The target is a DUF3805 domain-containing protein from Flavobacterium, and the sequence used here may be just one domain of it. The site is made largely of loops, where acidic side chains lie alongside hydrophobic and aromatic patches.

Target sequence: MEIEIVKDNLKKNWNINPYEFWIPLLGEPTENTIYFDSENFENEFGYEKLNRILLEVIIGEIYSFNEAREENVYSQISIREYASLGIFFTNENADWVIYQTHEETIAFAGEKIIAKIKLEWKNWKEKANPWEV

Starting design, a 65-residue minibinder: MRAYRALVRLFRALTYISGLTLEYLREEDPEAYKSYRKARRPVIRRVRRFLFRLRRALEAAEAAQ

This is the structural model for those sequences.
């Protein structure tokens, strides 16, 4: 029941099917989305900062969906530098999304999370959406 | 776009298989993990860039119709 609501909100807010892929290989970027090359993100920003930002902006339960159709619920997560399956993280309302891929990209949706990334990553503009520029 | 999506799914199947090797090496042989990951990244990046450019070309062709 809650899982179906989360999937509906992902589609409604971001046109995301959590069992498909997303930007940049599929879908259209919108005003409140951004993606990076994983190596650049890892080396210049890092997952420690990301996880601290998540602690600041995440309220309530966290849901994940991977490309093997596994669905999980967490009270807290720590995103690692790599996942063997493409994976979406979000909340019940899909206010924010993190999409980590094994194609070496990481994508974000949501005004709050993106604003914090931009604030704490001096060079974000040169690294954002690398194939759209 | 059907062929493009099939190519992306094939690419993701290959990166999945190589990713399983990466996850295994992280725990069992950290030195091999670092070396494999370093070699893996530019290959993935090159194919990903090709797929993105292909997608844009197909979208442009569709828009011209």
């Amino acid at each position: 029941m809650e899982i179906e609501i989360v999937k509906d909100n992902l589609k409604k807010n971001w046109n995301i099917n959590p069992y498909e892929f997303w930007i940049p290989l599929l879908g259209e970027p919108t005003e409140n989305t951004i993606y990076f090359d994983s190596e650049n993100f890892e080396n210049e920003f890092g997952y420690e900062k990301l996880n601290r930002i998540l602690l600041e902006v995440i309220i309530g339960e966290i849901y994940s969906f991977n490309e093997a159709r596994e669905e999980n619920v967490y009270s807290q997560i720590s995103i690692r530098e790599y996942a063997s399956l493409g994976i979406f993280f979000t909340n019940e309302n899909a206010d924010w999304v993190i999409y980590q891929t094994h194609e070496e990209t990481i994508a974000f949706a949501g005004e709050k999370i993106i604003a914090k990334i931009k604030l704490e990553w001096k060079n974000w503009k040169e690294k954002a959406n690398p194939w759209e520029v | 776009m059907r062929a493009y999506r099939a190519l992306v799914r094939l690419f993701r199947a290959l990166t999945y298989i190589s990713g399983l090797t990466l996850e295994y090496l992280r725990e069992e042989d950290p030195e091999a993990y670092k070396s494999y990951r370093k070699a893996r990244r530019p290959v993935i990046r090159r194919v990903r860039r090709f797929l993105f450019r292909l997608r844009r070309a197909l979208e442009a062709a569709e828009a011209a119709q």

The binder meets the site with two helices. Each step makes one change to the parent, the best design so far. All structures and effects on binding described here come from computation, and none has been measured.

## Step 1: R40M

Arg40, in the binder's second helix, forms a salt bridge with the target's Glu104. With methionine there, the design ranks about the same, and the parent stays. Met40 finds no steady partner, which suggests that this salt bridge is dispensable in the starting design.

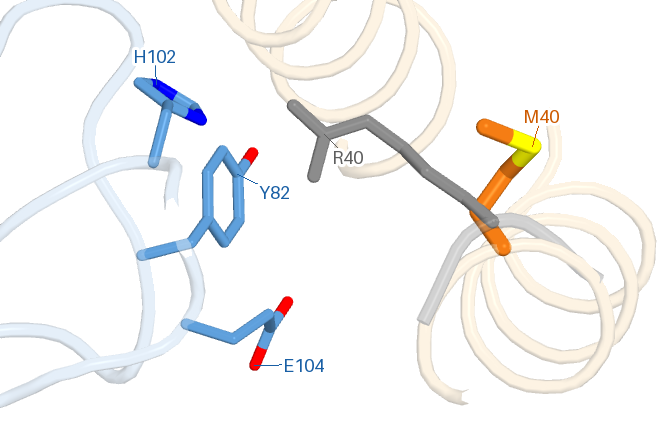
R40M near target Tyr82, His102 and Glu104, with the old side chain gray, the new one orange and target residues blue. Throughout, dashed lines are the polar contacts of just the one model drawn; the description keeps to bonds found in a majority of the models.

## Step 2: F52Y

Farther along that helix, Phe52 rests against the target's Pro24 and Trp131. Tyrosine makes predicted binding stronger, and this design becomes the parent. The ring keeps the same partners and its added hydroxyl makes no new contact, so the contacts leave the gain unexplained.

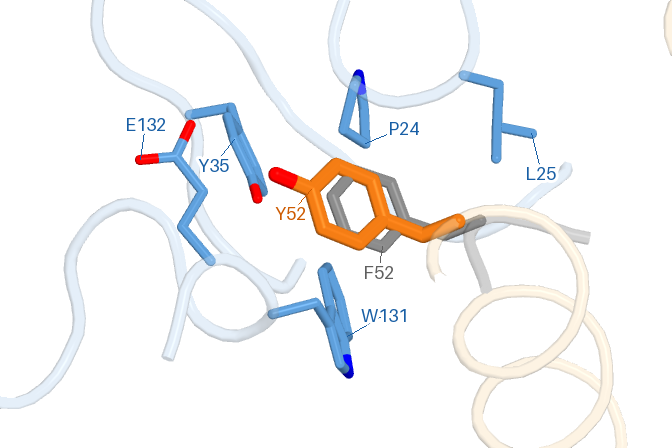
F52Y with target Pro24, Leu25, Tyr35, Trp131 and Glu132.

## Step 3: T15I

Thr15, in the binder's first helix, hydrogen-bonds to target His102 and lies against both it and Glu103. The isoleucine variant ranks worse and is dropped. Ile15 touches the same residues but has no hydroxyl to offer, and the neighboring backbone hydrogen bond from binder Tyr16 to His102 also disappears. This spot probably needs its polar contact.

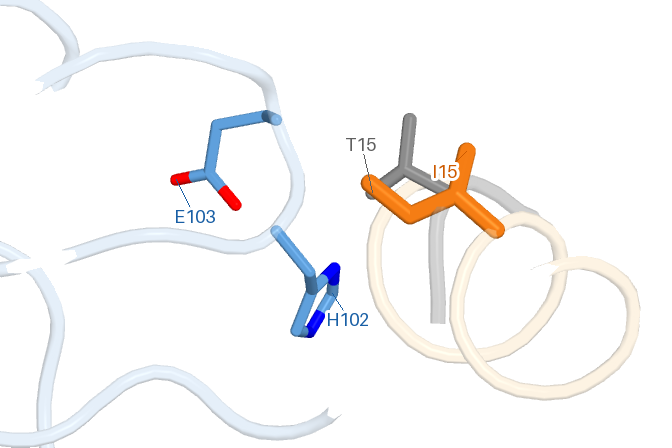
T15I beside target His102 and Glu103.

## Step 4: T15Y

The same threonine, with its hydrogen bond to target His102, now becomes tyrosine. Predicted binding is far weaker, so Thr15 stays. Tyr15 leans on His102 without bonding to it, while binder Tyr4, Val8 and Phe11 all lose their packing on target Leu25. The large ring likely displaces the helix and holds its hydroxyl too far out to substitute for threonine's.

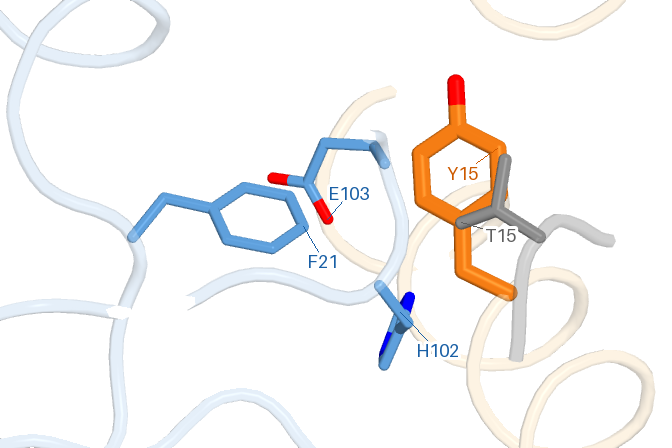
T15Y with target Phe21, His102 and Glu103.

## Step 5: L51M

Leu51, in the second helix, only grazes the target's Leu25. Swapping in methionine gives a design that ranks worse, and leucine is retained. Met51 makes equally scant contact. Some distant contacts shift, but they offer no clear explanation.

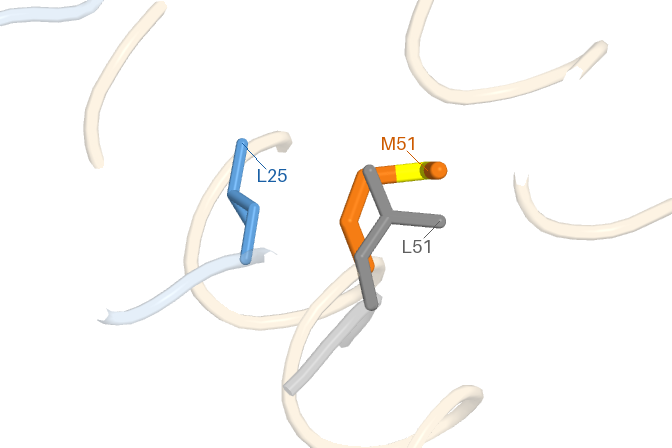
L51M next to target Leu25.

## Step 6: F11K

Phe11, in the first helix, sits against target Leu25 and Glu103. Lysine in its place weakens predicted binding and is not kept. Lys11 forms a salt bridge with Glu103 but gives up Leu25. Meanwhile binder Arg12 loses its own bridge to Glu103 and its hydrogen bond to target Tyr99. The new charge seems to compete for an acid that already has a partner, at the cost of hydrophobic packing.

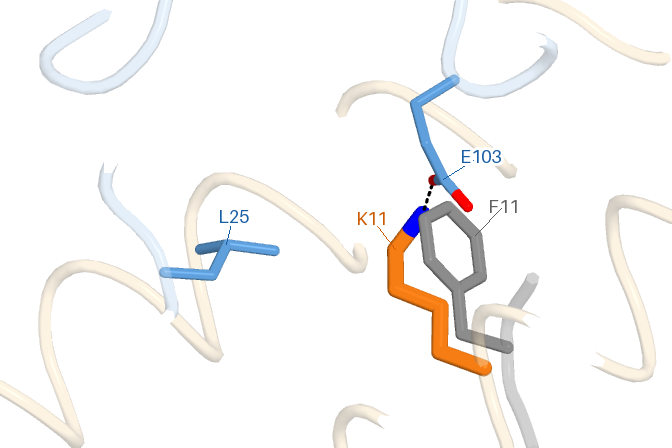
F11K with target Leu25 and Glu103.

## Step 7: L20N

Leu20, also in the first helix, is in contact with the target's Ser84. With asparagine the design ranks worse, leaving the parent unchanged. Asn20 hardly reaches the serine, and binder Tyr16 loses touch with it too. Leucine's nonpolar bulk may be what keeps this patch packed.

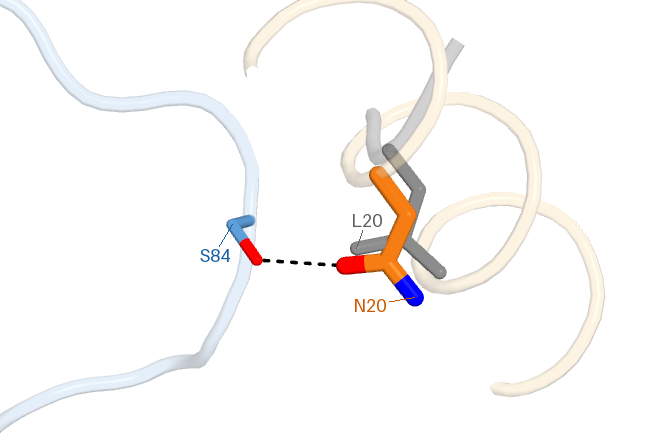
L20N near target Ser84.

## Step 8: R41F

Arg41, in the second helix, lies along target Glu39 and Glu104 and makes salt bridges to Glu42 and Glu104. Phenylalanine brings stronger predicted binding, and the change is carried forward. Phe41 forfeits the bridges but packs against Ser38 as well as Glu39 and Glu104. Even an acidic surface has nonpolar carbons, and covering them with a flat ring may be worth more than exposed charge pairs.

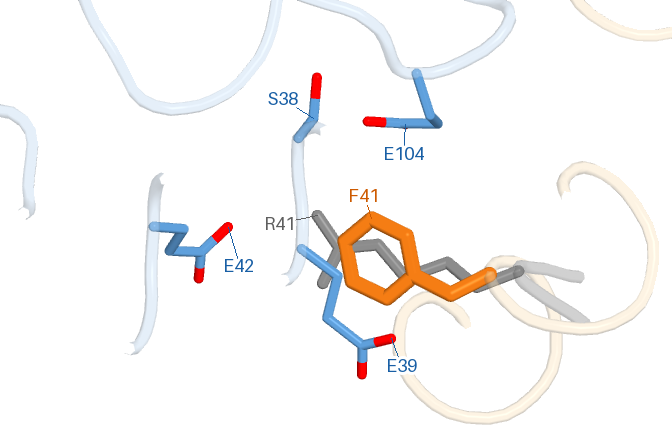
R41F among target Ser38, Glu39, Glu42 and Glu104.

## Step 9: Y52W

Binder Tyr52, which touches target Pro24 and Trp131, is enlarged to tryptophan. The ranking is essentially unchanged, and tyrosine remains. Trp52 keeps both contacts and extends to Glu132. There appears to be room for a bigger ring, but little reward for it.

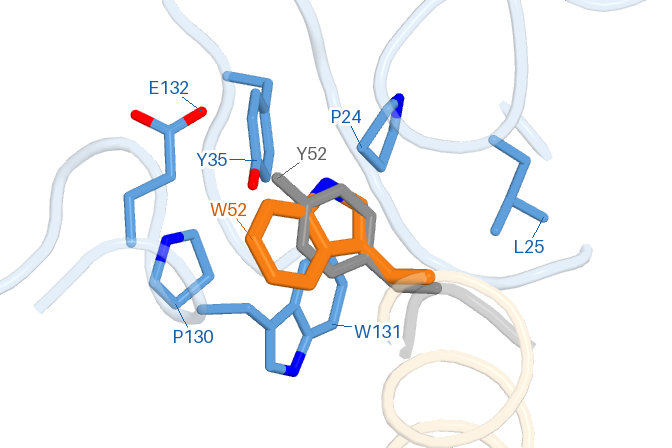
Y52W with target Pro24, Leu25, Tyr35, Pro130, Trp131 and Glu132.

## Step 10: R49F

Arg49, in the second helix, lies against the target's Trp131. Phenylalanine leaves predicted binding about where it was and is not adopted. Phe49 touches Pro130 as well as Trp131, and binder Leu51 settles onto target Leu25. However, binder Tyr52 loses Pro24 and binder Arg55 loses its packing on Leu25, so gains and losses may cancel.

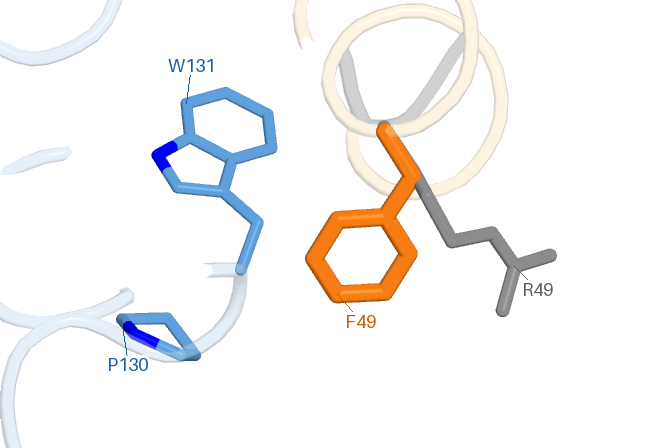
R49F beside target Pro130 and Trp131.

## Step 11: R26Q

Arg26, in the first helix, bridges to target Glu81 while sitting close to the like charge of target Arg80. The glutamine version ranks level with the parent, which stays. Gln26 only brushes those residues. Removing the charge plausibly removes an attraction and a repulsion together.

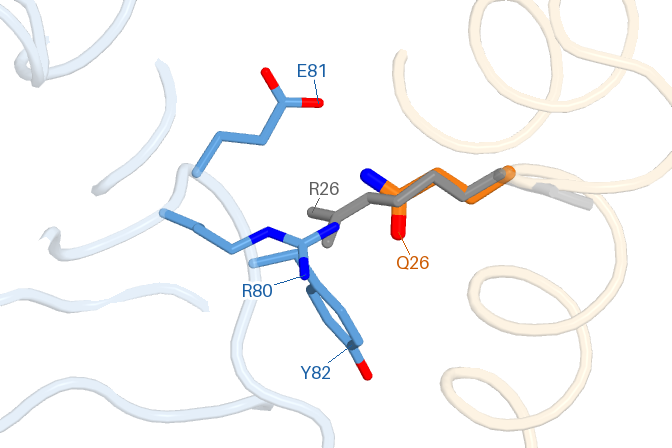
R26Q near target Arg80, Glu81 and Tyr82.

## Step 12: R55K

Arg55, in the second helix, hydrogen-bonds to the backbone of target Pro24 and Gly27, packs along Leu25 through Gly27, and pairs with Glu28. Lysine makes no real difference to predicted binding, so arginine is kept. Lys55 preserves only the backbone hydrogen bonds, hinting that they are the useful part of this contact.

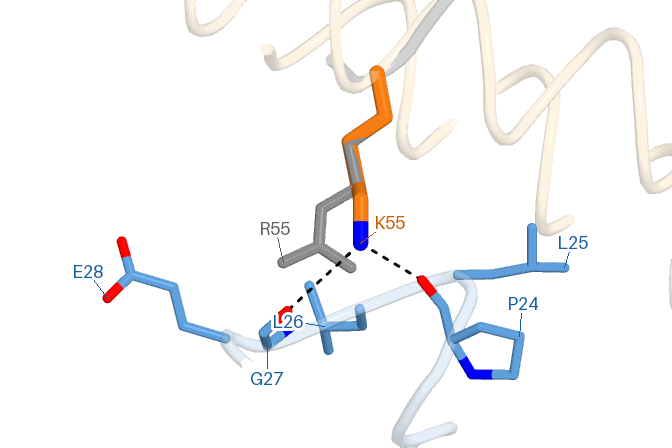
R55K against target Pro24, Leu25, Leu26, Gly27 and Glu28.

## Step 13: R40L

In the current parent, binder Arg40 bridges to target Glu104 and hydrogen-bonds to the backbone of His102. Changed to leucine, the design ranks far worse and is discarded. The complex can no longer be modelled with confidence, so no new contacts can be read from it.

Methionine was tolerated here, but in a parent that still had Arg41 to pair with Glu104. Arg40 may matter more without that neighbor, or branched leucine may fit less well than flexible methionine. These steps cannot separate the two possibilities.

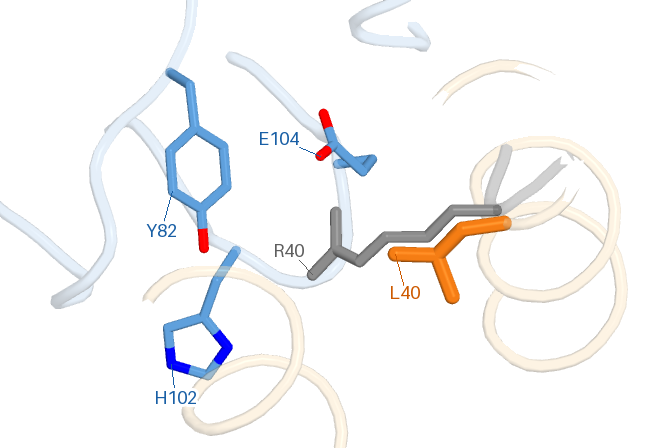
R40L laid onto the parent's pose, with target Tyr82, His102 and Glu104.

## Step 14: R48N

Arg48, in the second helix, bridges to target Asp37, packs against Leu25 and Thr105, and hydrogen-bonds to the backbone of Glu103 and Glu104. With the much shorter asparagine, predicted binding is stronger, making this the new parent.

Asn48 keeps the bond to the Glu103 backbone and touches Trp131. Elsewhere, binder Tyr4 packs on target Leu26, Leu51 packs on target Leu25, and Tyr52 gains a hydrogen bond to target Glu132. A smaller polar residue perhaps lets the surrounding binder settle more snugly.

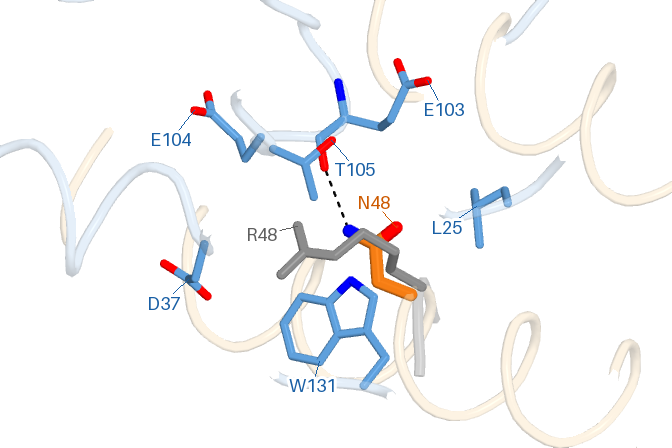
R48N with target Leu25, Asp37, Glu103, Glu104, Thr105 and Trp131.

## Step 15: Y52F

Binder Tyr52 now contacts target Pro24, Trp131 and Glu132, hydrogen-bonding to the last. Reverting to phenylalanine yields about the same rank, and the parent keeps tyrosine. Phe52 retains the packing without the hydrogen bond. The hydroxyl therefore seems to add little in this parent, despite the gain in step 2.

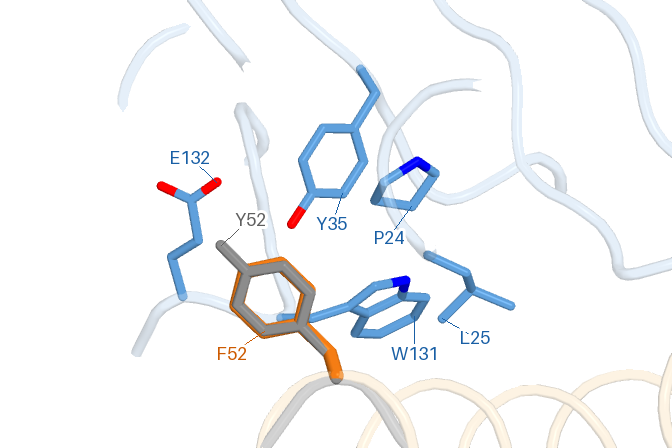
Y52F with target Pro24, Leu25, Tyr35, Trp131 and Glu132.

## Step 16: F41L

Binder Phe41 covers target Ser38, Glu39 and Glu104. Replacing it with leucine weakens predicted binding, so phenylalanine stays. Leu41 still touches the glutamates but misses Ser38, and binder Arg37 loses a hydrogen bond to the backbone of target Glu81. The ring's breadth probably matters beyond simple hydrophobicity.

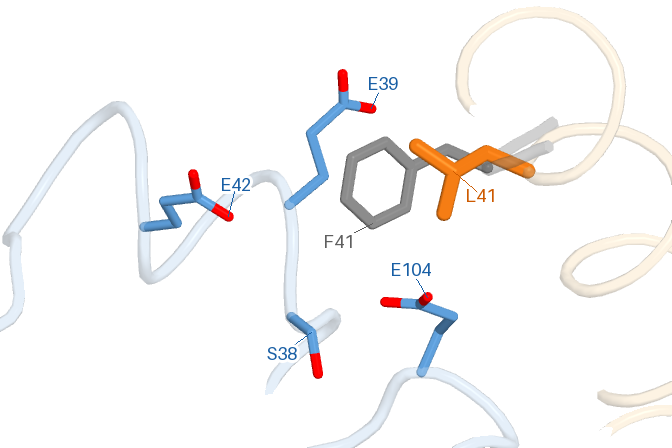
F41L among target Ser38, Glu39, Glu42 and Glu104.

## What this target wants

The best design carries F52Y, R41F and R48N. It ranks far better than the start, and its interface is predicted with confidence.

Final sequence: MRAYRALVRLFRALTYISGLTLEYLREEDPEAYKSYRKARFPVIRRVNRFLYRLRRALEAAEAAQ

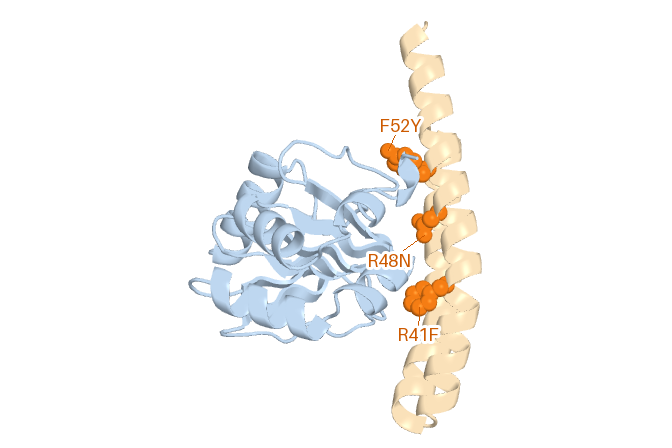
The whole final complex, with the target pale blue, the binder pale orange and the side chains that differ from the start as orange spheres.

On the binder's first helix, the predictions favor hydrophobic packing around target Leu25, supplied by Tyr4, Val8 and Phe11, with Arg12 paired to target Glu67 and Glu103. Of those positions, only 11 was varied. They also favor a small hydrogen-bonding threonine at 15 for target His102, and leucine over asparagine at 20.

On the second helix, they favor an aromatic ring at 41 over target Ser38, Glu39 and Glu104, a short polar asparagine at 48, and leucine at 51. Tyrosine, tryptophan and, in the last parent, phenylalanine all serve at 52 against target Pro24 and Trp131. Either arginine or lysine at 55 can engage the target's loop backbone, and binder positions 26 and 49 tolerate the replacements tried.

The predictions argue against bulky or nonpolar residues at 15, lysine at 11, and leucine at 40 alongside Phe41, where arginine is the safer choice. Acidic as the site is, they often favor a close fit over another salt bridge.